Nanobody edits at a methionine- and cysteine-lined site on a Pseudomonadota metal-binding protein

A methionine in a loop of the target gives this site much of its character: its side chain is long, flexible and greasy, and more methionines and a pair of cysteines lie nearby. The target is a metal-binding protein from Pseudomonadota, shown here as a sequence that may be one domain of it. The binder is a nanobody. Structures and outcomes alike are computed, and no experiment stands behind them.

Target sequence: MTFWNRRHFLAVVPAALMACSAQATPTEIVVHKSPSCGCCNLWIDHVRAAGFQVRAVDVADTTPIATRLGVPANLRSCHTAEIGGYVIEGHVPAREIRRLLTERSDAAGLAVPGMPLGSPGMEMGDRRENYDVILFDRAGGTRIFASY

Starting nanobody sequence: QVQLVESGGGLVQPGGSLRLSCAASGSNFEGAIMGWYRQAPGKQRELVAHIFMKDYKHYADSVKGRFTISRDNAKNTVYLQMNSLKPEDTAVYYCNEFIFSGSEGGYYGGGFYESWGQGTQVTVSS

Co-folded model of the target and the binder:
């Protein structure tokens, strides 16, 4: 006499949620700047507000560090930062740093040359100028990563 | 009280050169972003160049390659070397001193201190 007891344990494994808990993205930015750089401090505030941790390293001159890290001379700014094996030169918007880290672009880093008005940490009232975020490689090749 | 005094303006022919100077007094010059702005008749004031410390320079696209900003911290003076001048460079040129008062904790709520010179006229005309 065959009567089937269906004791099916439906093991609903919430597998999709567990896969999303993996930590993959670096969160600490190391920033080299002059101690007197007010706009550098405001940029640090900007990236902290975006969820990055920041360790600031005061240096008298960022030129040796920017040179060692391979920042082309024409892309230099007032601070040189590092995150996740990338170089971040100047007033780069936090969203572009996060995009770089997420996409894992094959590059040395990002730069915003100089100190464009209205870039993060350079908010001077309603004064604003257009600027590009430049992706650069270790051989000195460049391309526009974003435009503002 | 900060004072900024521009000098070196004048009349030149197209292709000529001028060197502007701006002497600052009563300021923390080394901690400042020093800049040159210009205003042509009927136009808004626009950034020409600015410099932080000795080597961190930015130029407007219209002047890149022709103008050079520099500073001498011992003299509290910022310079603008203007080469290959064009009629469209005709304007009053203003020195600007800008100091951010922000800190690592001063997100968007940090202030700034800004001072302007009275301006110097540059006229490029044949």
């Amino acid at each position: 006499m065959t009567f089937w007891n269906r004791r099916h344990f439906l093991a609903v494994v919430p597998a999709a949620l567990m896969a999303c808990s993996a930590q993959a993205t670096p969160t600490e930015i190391v920033v080299h700047k002059s101690p007197s750089c007010g706009c550098c401090n405001l940029w640090i505030d900007h990236v902290r507000a975006a969820g990055f941790q920041v360790r600031a390293v005061d240096v008298a001159d960022t030129t040796p560090i920017a040179t060692r890290l391979g920042v082309p001379a024409n892309l230099r700014s007032c601070h040189t930062a590092e995150i996740g094996g990338y170089v971040i030169e100047g007033h780069v918007p936090a969203r572009e740093i996060r995009r770089l880290l997420t996409e894992r672009s094959d590059a040395a880093g990002l730069a915003v040359p100089g100190m464009p008005l209205g870039s993060p940490g350079m908010e001077m009232g309603d004064r604003r100028e257009n600027y590009d975020v430049i992706l650069f490689d270790r051989a000195g090749g460049t391309r526009i990563f974003a435009s503002y | 009280q900060v004072q900024l005094v521009e000098s070196g303006g004048g009349l030149v022919q197209p292709g000529g050169s001028l060197r502007l100077s701006c002497a600052a007094s009563g300021s923390n010059f080394e901690g400042a972003i020093m800049g040159w702005y210009r205003q042509a008749p009927g136009k808004q004031r626009e950034l020409v160049a600015h410099i932080f410390m000795k080597d961190y320079k930015h130029y407007a696209d219209s002047v890149k390659g022709r103008f050079t900003i520099s500073r001498d911290n011992a003299k509290n003076t910022v310079y603008l070397q203007m080469n290959s001048l064009k009629p469209e460079d005709t304007a009053v040129y203003y020195c600007n001193e800008f100091i951010f008062s922000g800190s690592e904790g001063g997100y968007y709520g940090g202030g700034f201190y800004e001072s302007w010179g009275q301006g110097t006229q540059v006229t490029v005309s044949s």

Numbering runs sequentially along each chain, not by an antibody scheme. The methionine is the target's M122. Around it are the target's loop residues C37, M115 and M124 and its helix residues C39, L42 and D45. In the starting design, binder residues I33 (CDR1) and F100 (CDR3) pack against M122, while H50, F52, Y56 and H58 (CDR2) reach M115, C37, T62 and E129. Each design below is compared with the template, the best design so far.

The first design carries the edit E114Q, late in CDR3, where the binder's E114 forms a salt bridge with the target's R127. It is predicted to bind more weakly, and the template stays as it is. The model finds no reliable placement for Q114. Glutamine is close to glutamate in size but carries no charge, so loss of the ionic pairing with R127 is the likely reason.

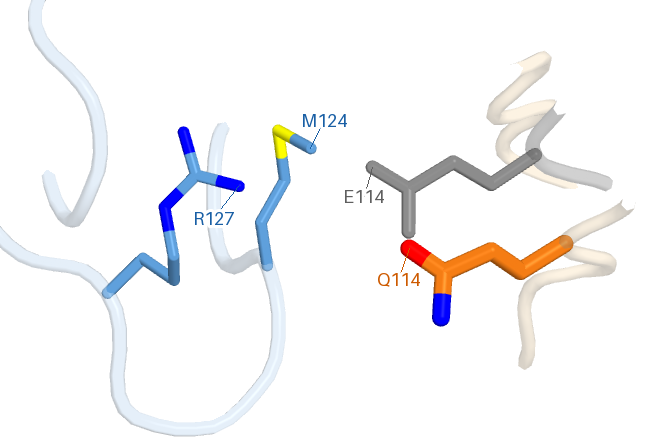
Close-up of the edit E114Q, with the old side chain in gray, the new one in orange and the target's M124 and R127 in blue. Throughout, dashed lines are the polar contacts of just the one model drawn; some don't hold up in repeat predictions, and the text doesn't count them.

The next design combines G31I in CDR1 with N96Y, F98H and F100W in CDR3. In the template G31 has no steady contact, N96 only grazes the target's M124 and R127, F98 packs against M124, and F100 covers G38, C39, L42, M122 and M124. Predicted affinity falls by a large margin, and the template is kept. None of the four new side chains is placed with confidence, so the contacts cannot show which edit is responsible. Histidine is more polar than phenylalanine, which may suit M124 less well.

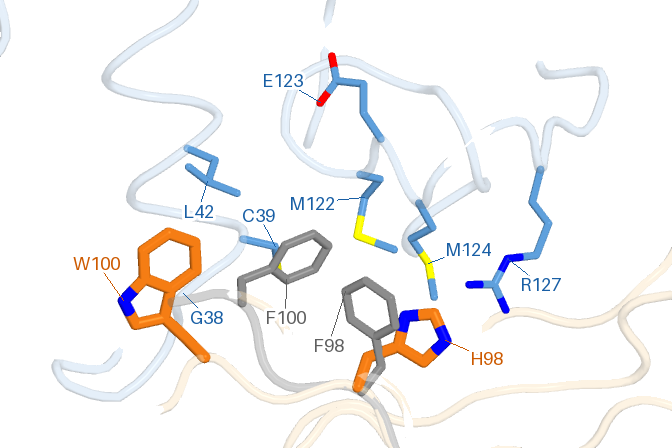
Close-up of F100W and F98H, the variant laid onto the earlier design's pose, with the target's G38, C39, L42, M122, E123, M124 and R127.

Y108F removes a single hydroxyl group in CDR3, from a tyrosine that brushes the target's H46 and E123. The design is predicted to bind about as well as the template, which is not replaced. F108 has no steady contact, and the neighboring Y107 loses a hydrogen bond from its backbone to the target's D45. Neither interaction appears to matter much to the prediction.

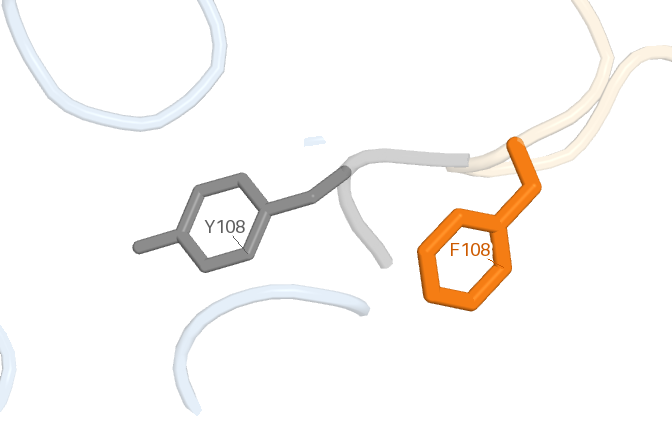
Close-up of Y108F, the old binder laid onto the new pose, with no target residue close enough to be drawn.

In CDR1, the edit I33T replaces a greasy side chain that packs against the target's M122 with a smaller, more polar one. The design is a better predicted binder, and I33T is carried into the template. T33 itself makes no steady contact. Elsewhere, the binder's M53 now packs against C37 and F112 against M124, while the Y107 backbone bond to D45 is absent. The new packing may compensate for what I33 gave up, but the contacts do not fully explain the gain.

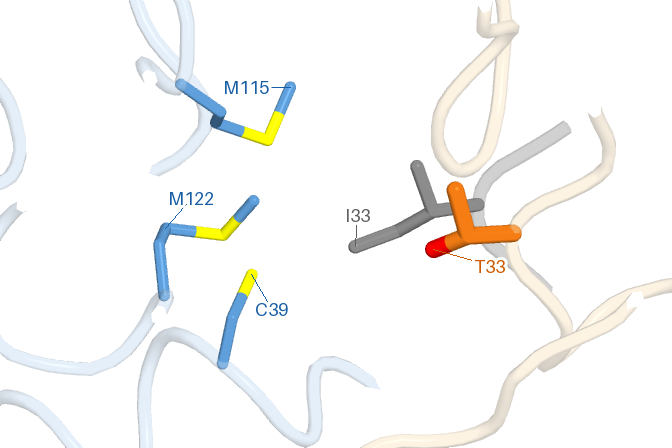
Close-up of I33T, with the target's C39, M115 and M122.

Four CDR3 edits come together next: F98K, F100Y, E104G and Y107F. F98 packs against the target's M124, F100 spans G38, C39, L42, M122 and M124, E104 skims R48 and A56, and Y107 lies lightly against D45. The design is predicted to bind far more weakly, so the template is unchanged. No replacement is confidently placed, and the edits cannot be separated. One plausible contributor is K98, whose charge is a poor substitute for an aromatic ring beside a methionine.

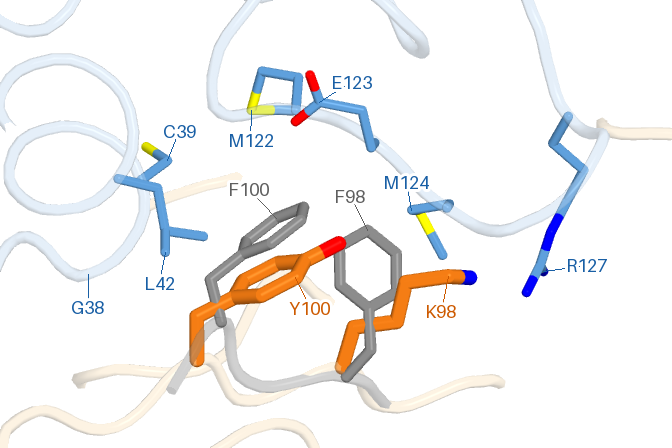
Close-up of F100Y and F98K, the variant laid onto the earlier design's pose, with the target's G38, C39, L42, M122, E123, M124 and R127.

Another CDR3 combination is F98G, F100Y, Y108M and F112I. Here F98 and F112 both pack against the target's M124, F100 has the same broad contacts as before, and Y108 packs against L42, D45, H46 and E123. Again predicted affinity drops steeply, and the template stands. The new residues have no dependable pose. Glycine has no side chain with which to cover M124, which may be part of the problem, though the other three edits could contribute as well.

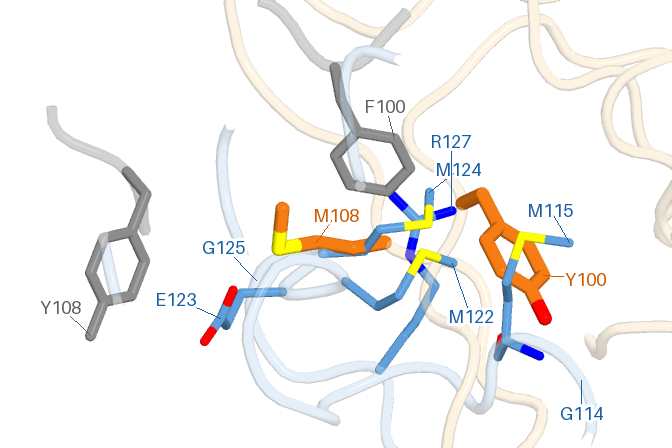
Close-up of F100Y and Y108M, the variant laid onto the earlier design's pose, with the target's G114, M115, M122, E123, M124, G125 and R127.

G102M tests a single CDR3 position. The binder's G102 makes a hydrogen bond from its backbone to the target's N41, on a helix. With methionine there, the design is a far poorer predicted binder, and the template is retained. M102 cannot be placed reliably. A long side chain where there was none probably has no room, so size is the likeliest cause.

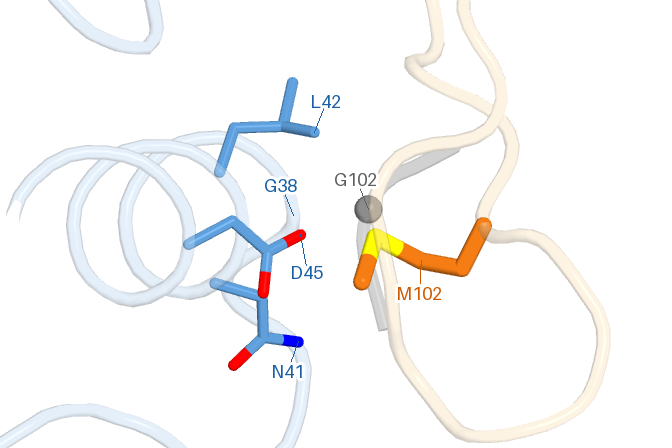
Close-up of G102M, the variant laid onto the earlier design's pose, with the target's G38, N41, L42 and D45.

The following design pairs D55R in CDR2 with F100P in CDR3. D55 has no steady contact, whereas F100 packs against the target's G38, C39, L42, M122 and M124. The design is predicted to bind far more tightly, and both edits enter the template. R55 packs against the target's D61 and forms a salt bridge with it; P100 keeps only G38 and L42. The binder's L47 gains packing on L117, and H50 gains packing and a hydrogen bond to the backbone of M115. M53 no longer packs on C37, and Y56 loses a bond to the backbone of S77. The opposite charges of R55 and D61 offer a plausible reason, but the two edits are not tested apart.

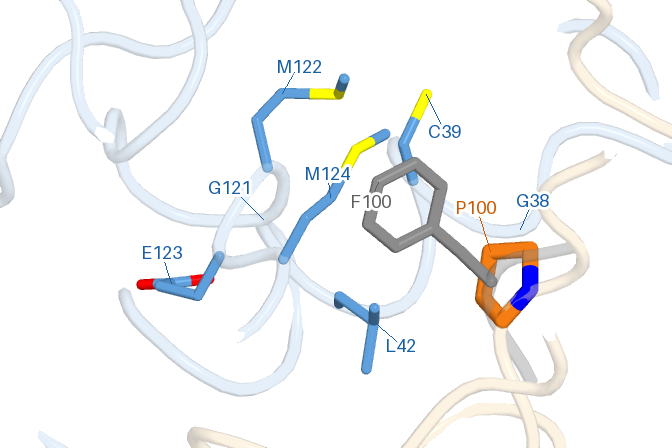
Close-up of F100P, with the target's G38, C39, L42, G121, M122, E123 and M124.

M53F and R55D in CDR2 are joined by E104G and F112Y in CDR3. M53 grazes the target's S34, S36 and A60, R55 holds its salt bridge with D61, E104 touches N41 lightly, and F112 packs against M124. This design is predicted to bind much more weakly, and the template remains. F53 does pack against S34, S36 and C37, but D55 and G104 have no steady contact and Y112 only brushes G125 and R127. The whole pose shifts: H50 leaves M115 for L117, L47 loses L117, F52 moves onto M122, and Y56 bonds to the backbone of S77. Losing the charge pairing with D61 probably contributes, though the edits arrive together.

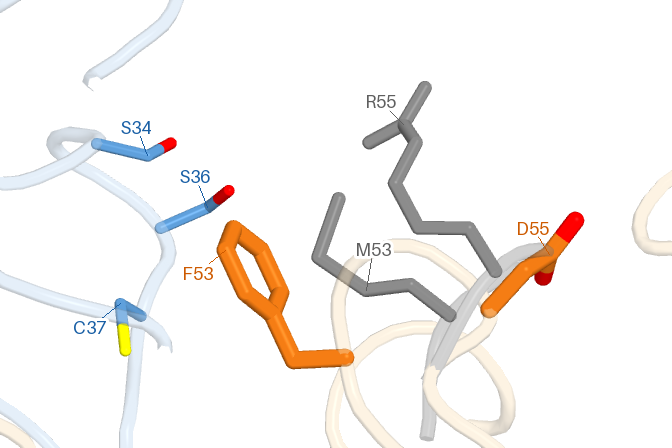
Close-up of M53F and R55D, the old binder laid onto the new pose, with the target's S34, S36 and C37.

The next set is T33I in CDR1, M53L and K54G in CDR2, and F98W in CDR3. T33 and K54 lack steady contacts, M53 skims the target's S34, S36 and A60, and F98 packs against M124. Predicted affinity rises, and all four edits join the template, returning position 33 to isoleucine. I33 packs against C39 and M122, and W98 covers both M122 and M124. L53 still only skims S34 and S36, G54 touches nothing steadily, and F112 gives up M124. The larger aromatic surface of W98 is a likely help, but no edit is isolated.

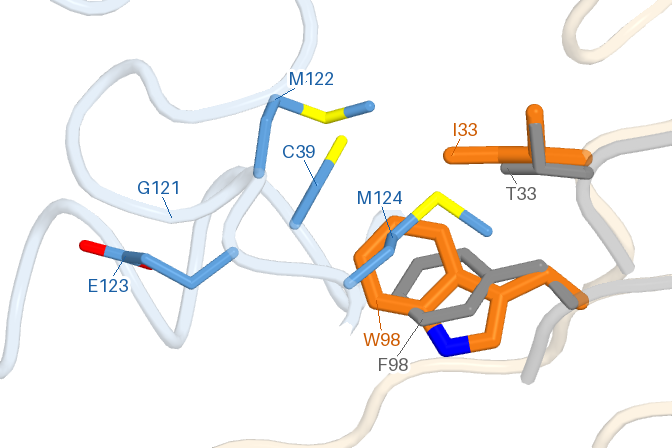
Close-up of F98W and T33I, with the target's C39, G121, M122, E123 and M124.

F52K in CDR2 comes with S101T in CDR3. F52 packs against the target's S36 and C37; S101 lightly touches G38 and L42. The design is a far poorer predicted binder, and the template is kept. Yet K52 gains a salt bridge with E129, packing on M115 and M122, and a hydrogen bond to the backbone of M115, while T101 has no steady contact. The pose shifts. H50 now bonds to E129 and L53 packs on C78 and M115, but I33 loses C39, and Y37 and L47 both lose L117. The new polar contacts evidently do not offset the greasy packing given up, if the model is right.

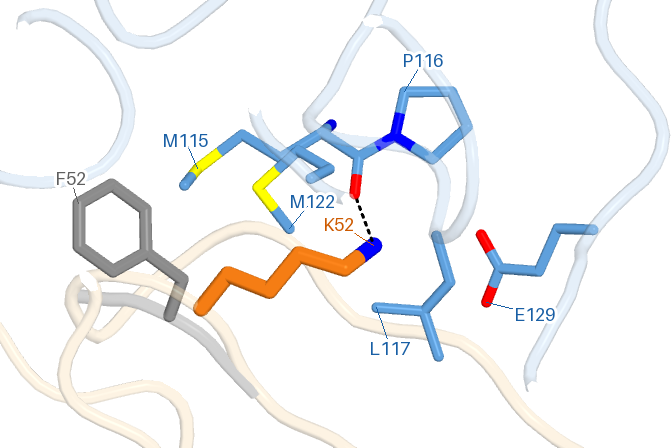
Close-up of F52K, the old binder laid onto the new pose, with the target's M115, P116, L117, M122 and E129.

G102N returns to the CDR3 glycine, which now rests lightly against the target's G38, N41, L42 and D45. Predicted affinity is essentially level, and the template does not change. N102 keeps only a light touch on N41, while Y37 loses L117 and W98 loses M122. Asparagine is smaller than methionine, which may be why it is tolerated here.

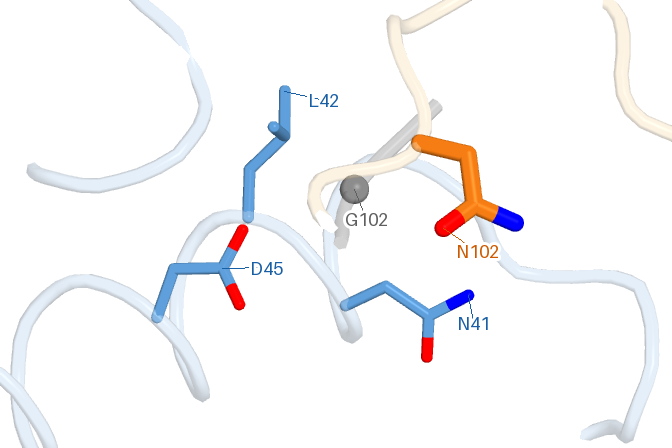
Close-up of G102N, with the target's N41, L42 and D45.

Y56S in CDR2 is combined with S101I, G102A and S103D in CDR3. Y56 hydrogen-bonds to both the side chain and backbone of the target's T62 and packs against S77 and C78. S101 and G102 make light contacts, and S103 bonds to D45 through both its side chain and its backbone. The design is predicted to bind far more weakly, leaving the template in place. S56 packs only on C78 and M115, and the three CDR3 replacements have no steady contact. W98 and Y108 gain contacts with L42 and N41, respectively, but W98 loses M122, P100 loses C39 and Y37 loses L117. D103 would place a negative charge near D45, a plausible handicap among several.

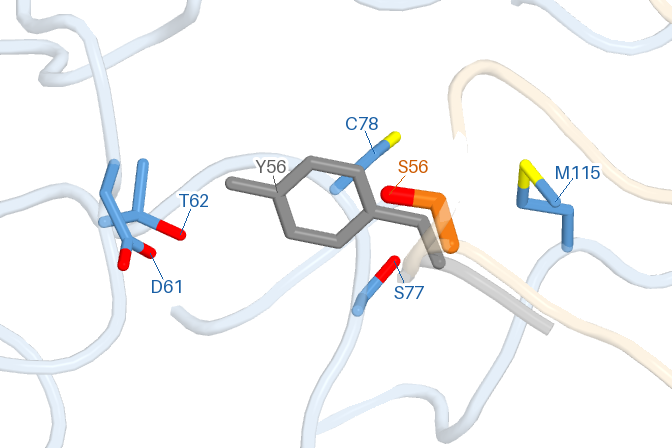
Close-up of Y56S, with the target's D61, T62, S77, C78 and M115.

Next come L53Y and Y56E in CDR2 with S103G and E104P in CDR3. L53 skims the target's S34 and S36, Y56 and S103 hold their bonds to T62 and D45, and E104 packs on N41 and forms a salt bridge with R48. Predicted affinity falls sharply, and the template holds. None of the new residues is confidently placed. Proline has no charge to pair with R48, one likely loss among four edits that cannot be told apart.

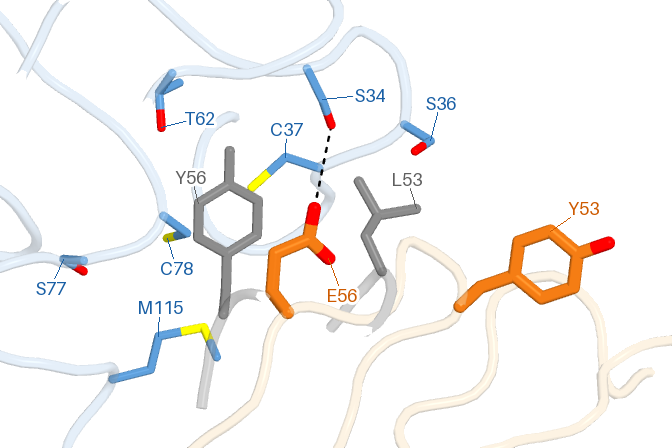
Close-up of Y56E and L53Y, with the target's S34, S36, C37, T62, S77, C78 and M115.

Y56S then appears alone, against the same tyrosine contacts with T62, S77 and C78. By itself it makes a far poorer predicted binder, and the template is not replaced. S56 packs against C78 and M115 but loses both bonds to T62, and Y37 loses L117. Serine is much smaller and has no ring, so it probably cannot fill the tyrosine's place.

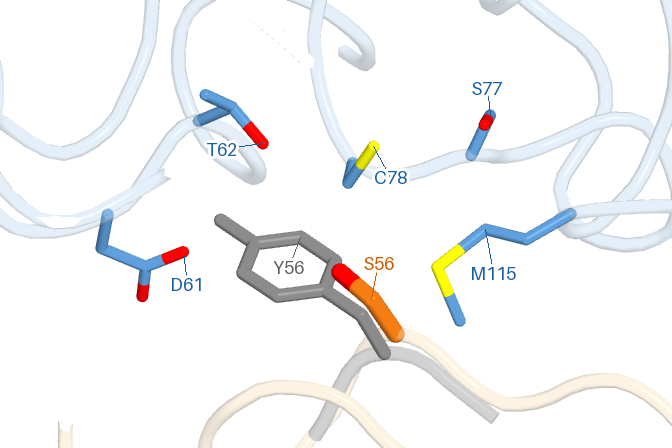
Close-up of Y56S in the single-edit design, with the target's D61, T62, S77, C78 and M115.

The best design overall is therefore the template formed by T33I, M53L, K54G and F98W on top of D55R and F100P. It differs from the start at five positions, since I33 is restored, and is predicted to bind far more tightly than the starting design.

Best design sequence: QVQLVESGGGLVQPGGSLRLSCAASGSNFEGAIMGWYRQAPGKQRELVAHIFLGRYKHYADSVKGRFTISRDNAKNTVYLQMNSLKPEDTAVYYCNEWIPSGSEGGYYGGGFYESWGQGTQVTVSS

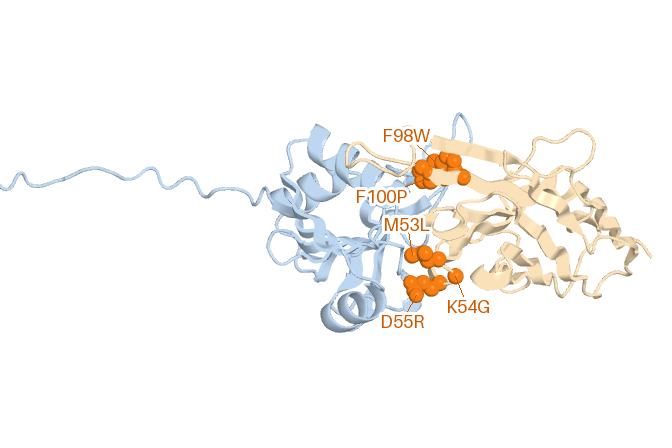
The whole final complex, with the target in pale blue, the binder in pale orange and the side chains that differ from the start as orange spheres.

The predictions favor a binder that sets greasy and aromatic side chains against the target's methionines and cysteines and places charges only where a partner waits. The clearest lessons come from single edits. Position 56 wants tyrosine, bonded to T62 and packed on S77 and C78; serine is too small. Position 114 wants a negative charge for R127. Position 102 should stay small: glycine and asparagine are predicted to do equally well, and methionine is strongly disfavored.

Other lessons rest on combined edits and are less certain. Position 55 appears to want arginine for D61. Position 98 favors a large aromatic, with tryptophan in the best design, while histidine, lysine and glycine appear only in poorer ones. Proline at 100 belongs to the best design, though its own share is unknown. At 52, phenylalanine on S36 and C37 looks safer than lysine, even with E129 in reach. Serine at 103 and glutamate at 104, facing D45 and R48, are worth keeping. Position 33 is unsettled, since threonine helps in one template and isoleucine returns within a better design. Above all, the predictions advise against trading a well-packed side chain for a new polar contact that shifts the whole pose.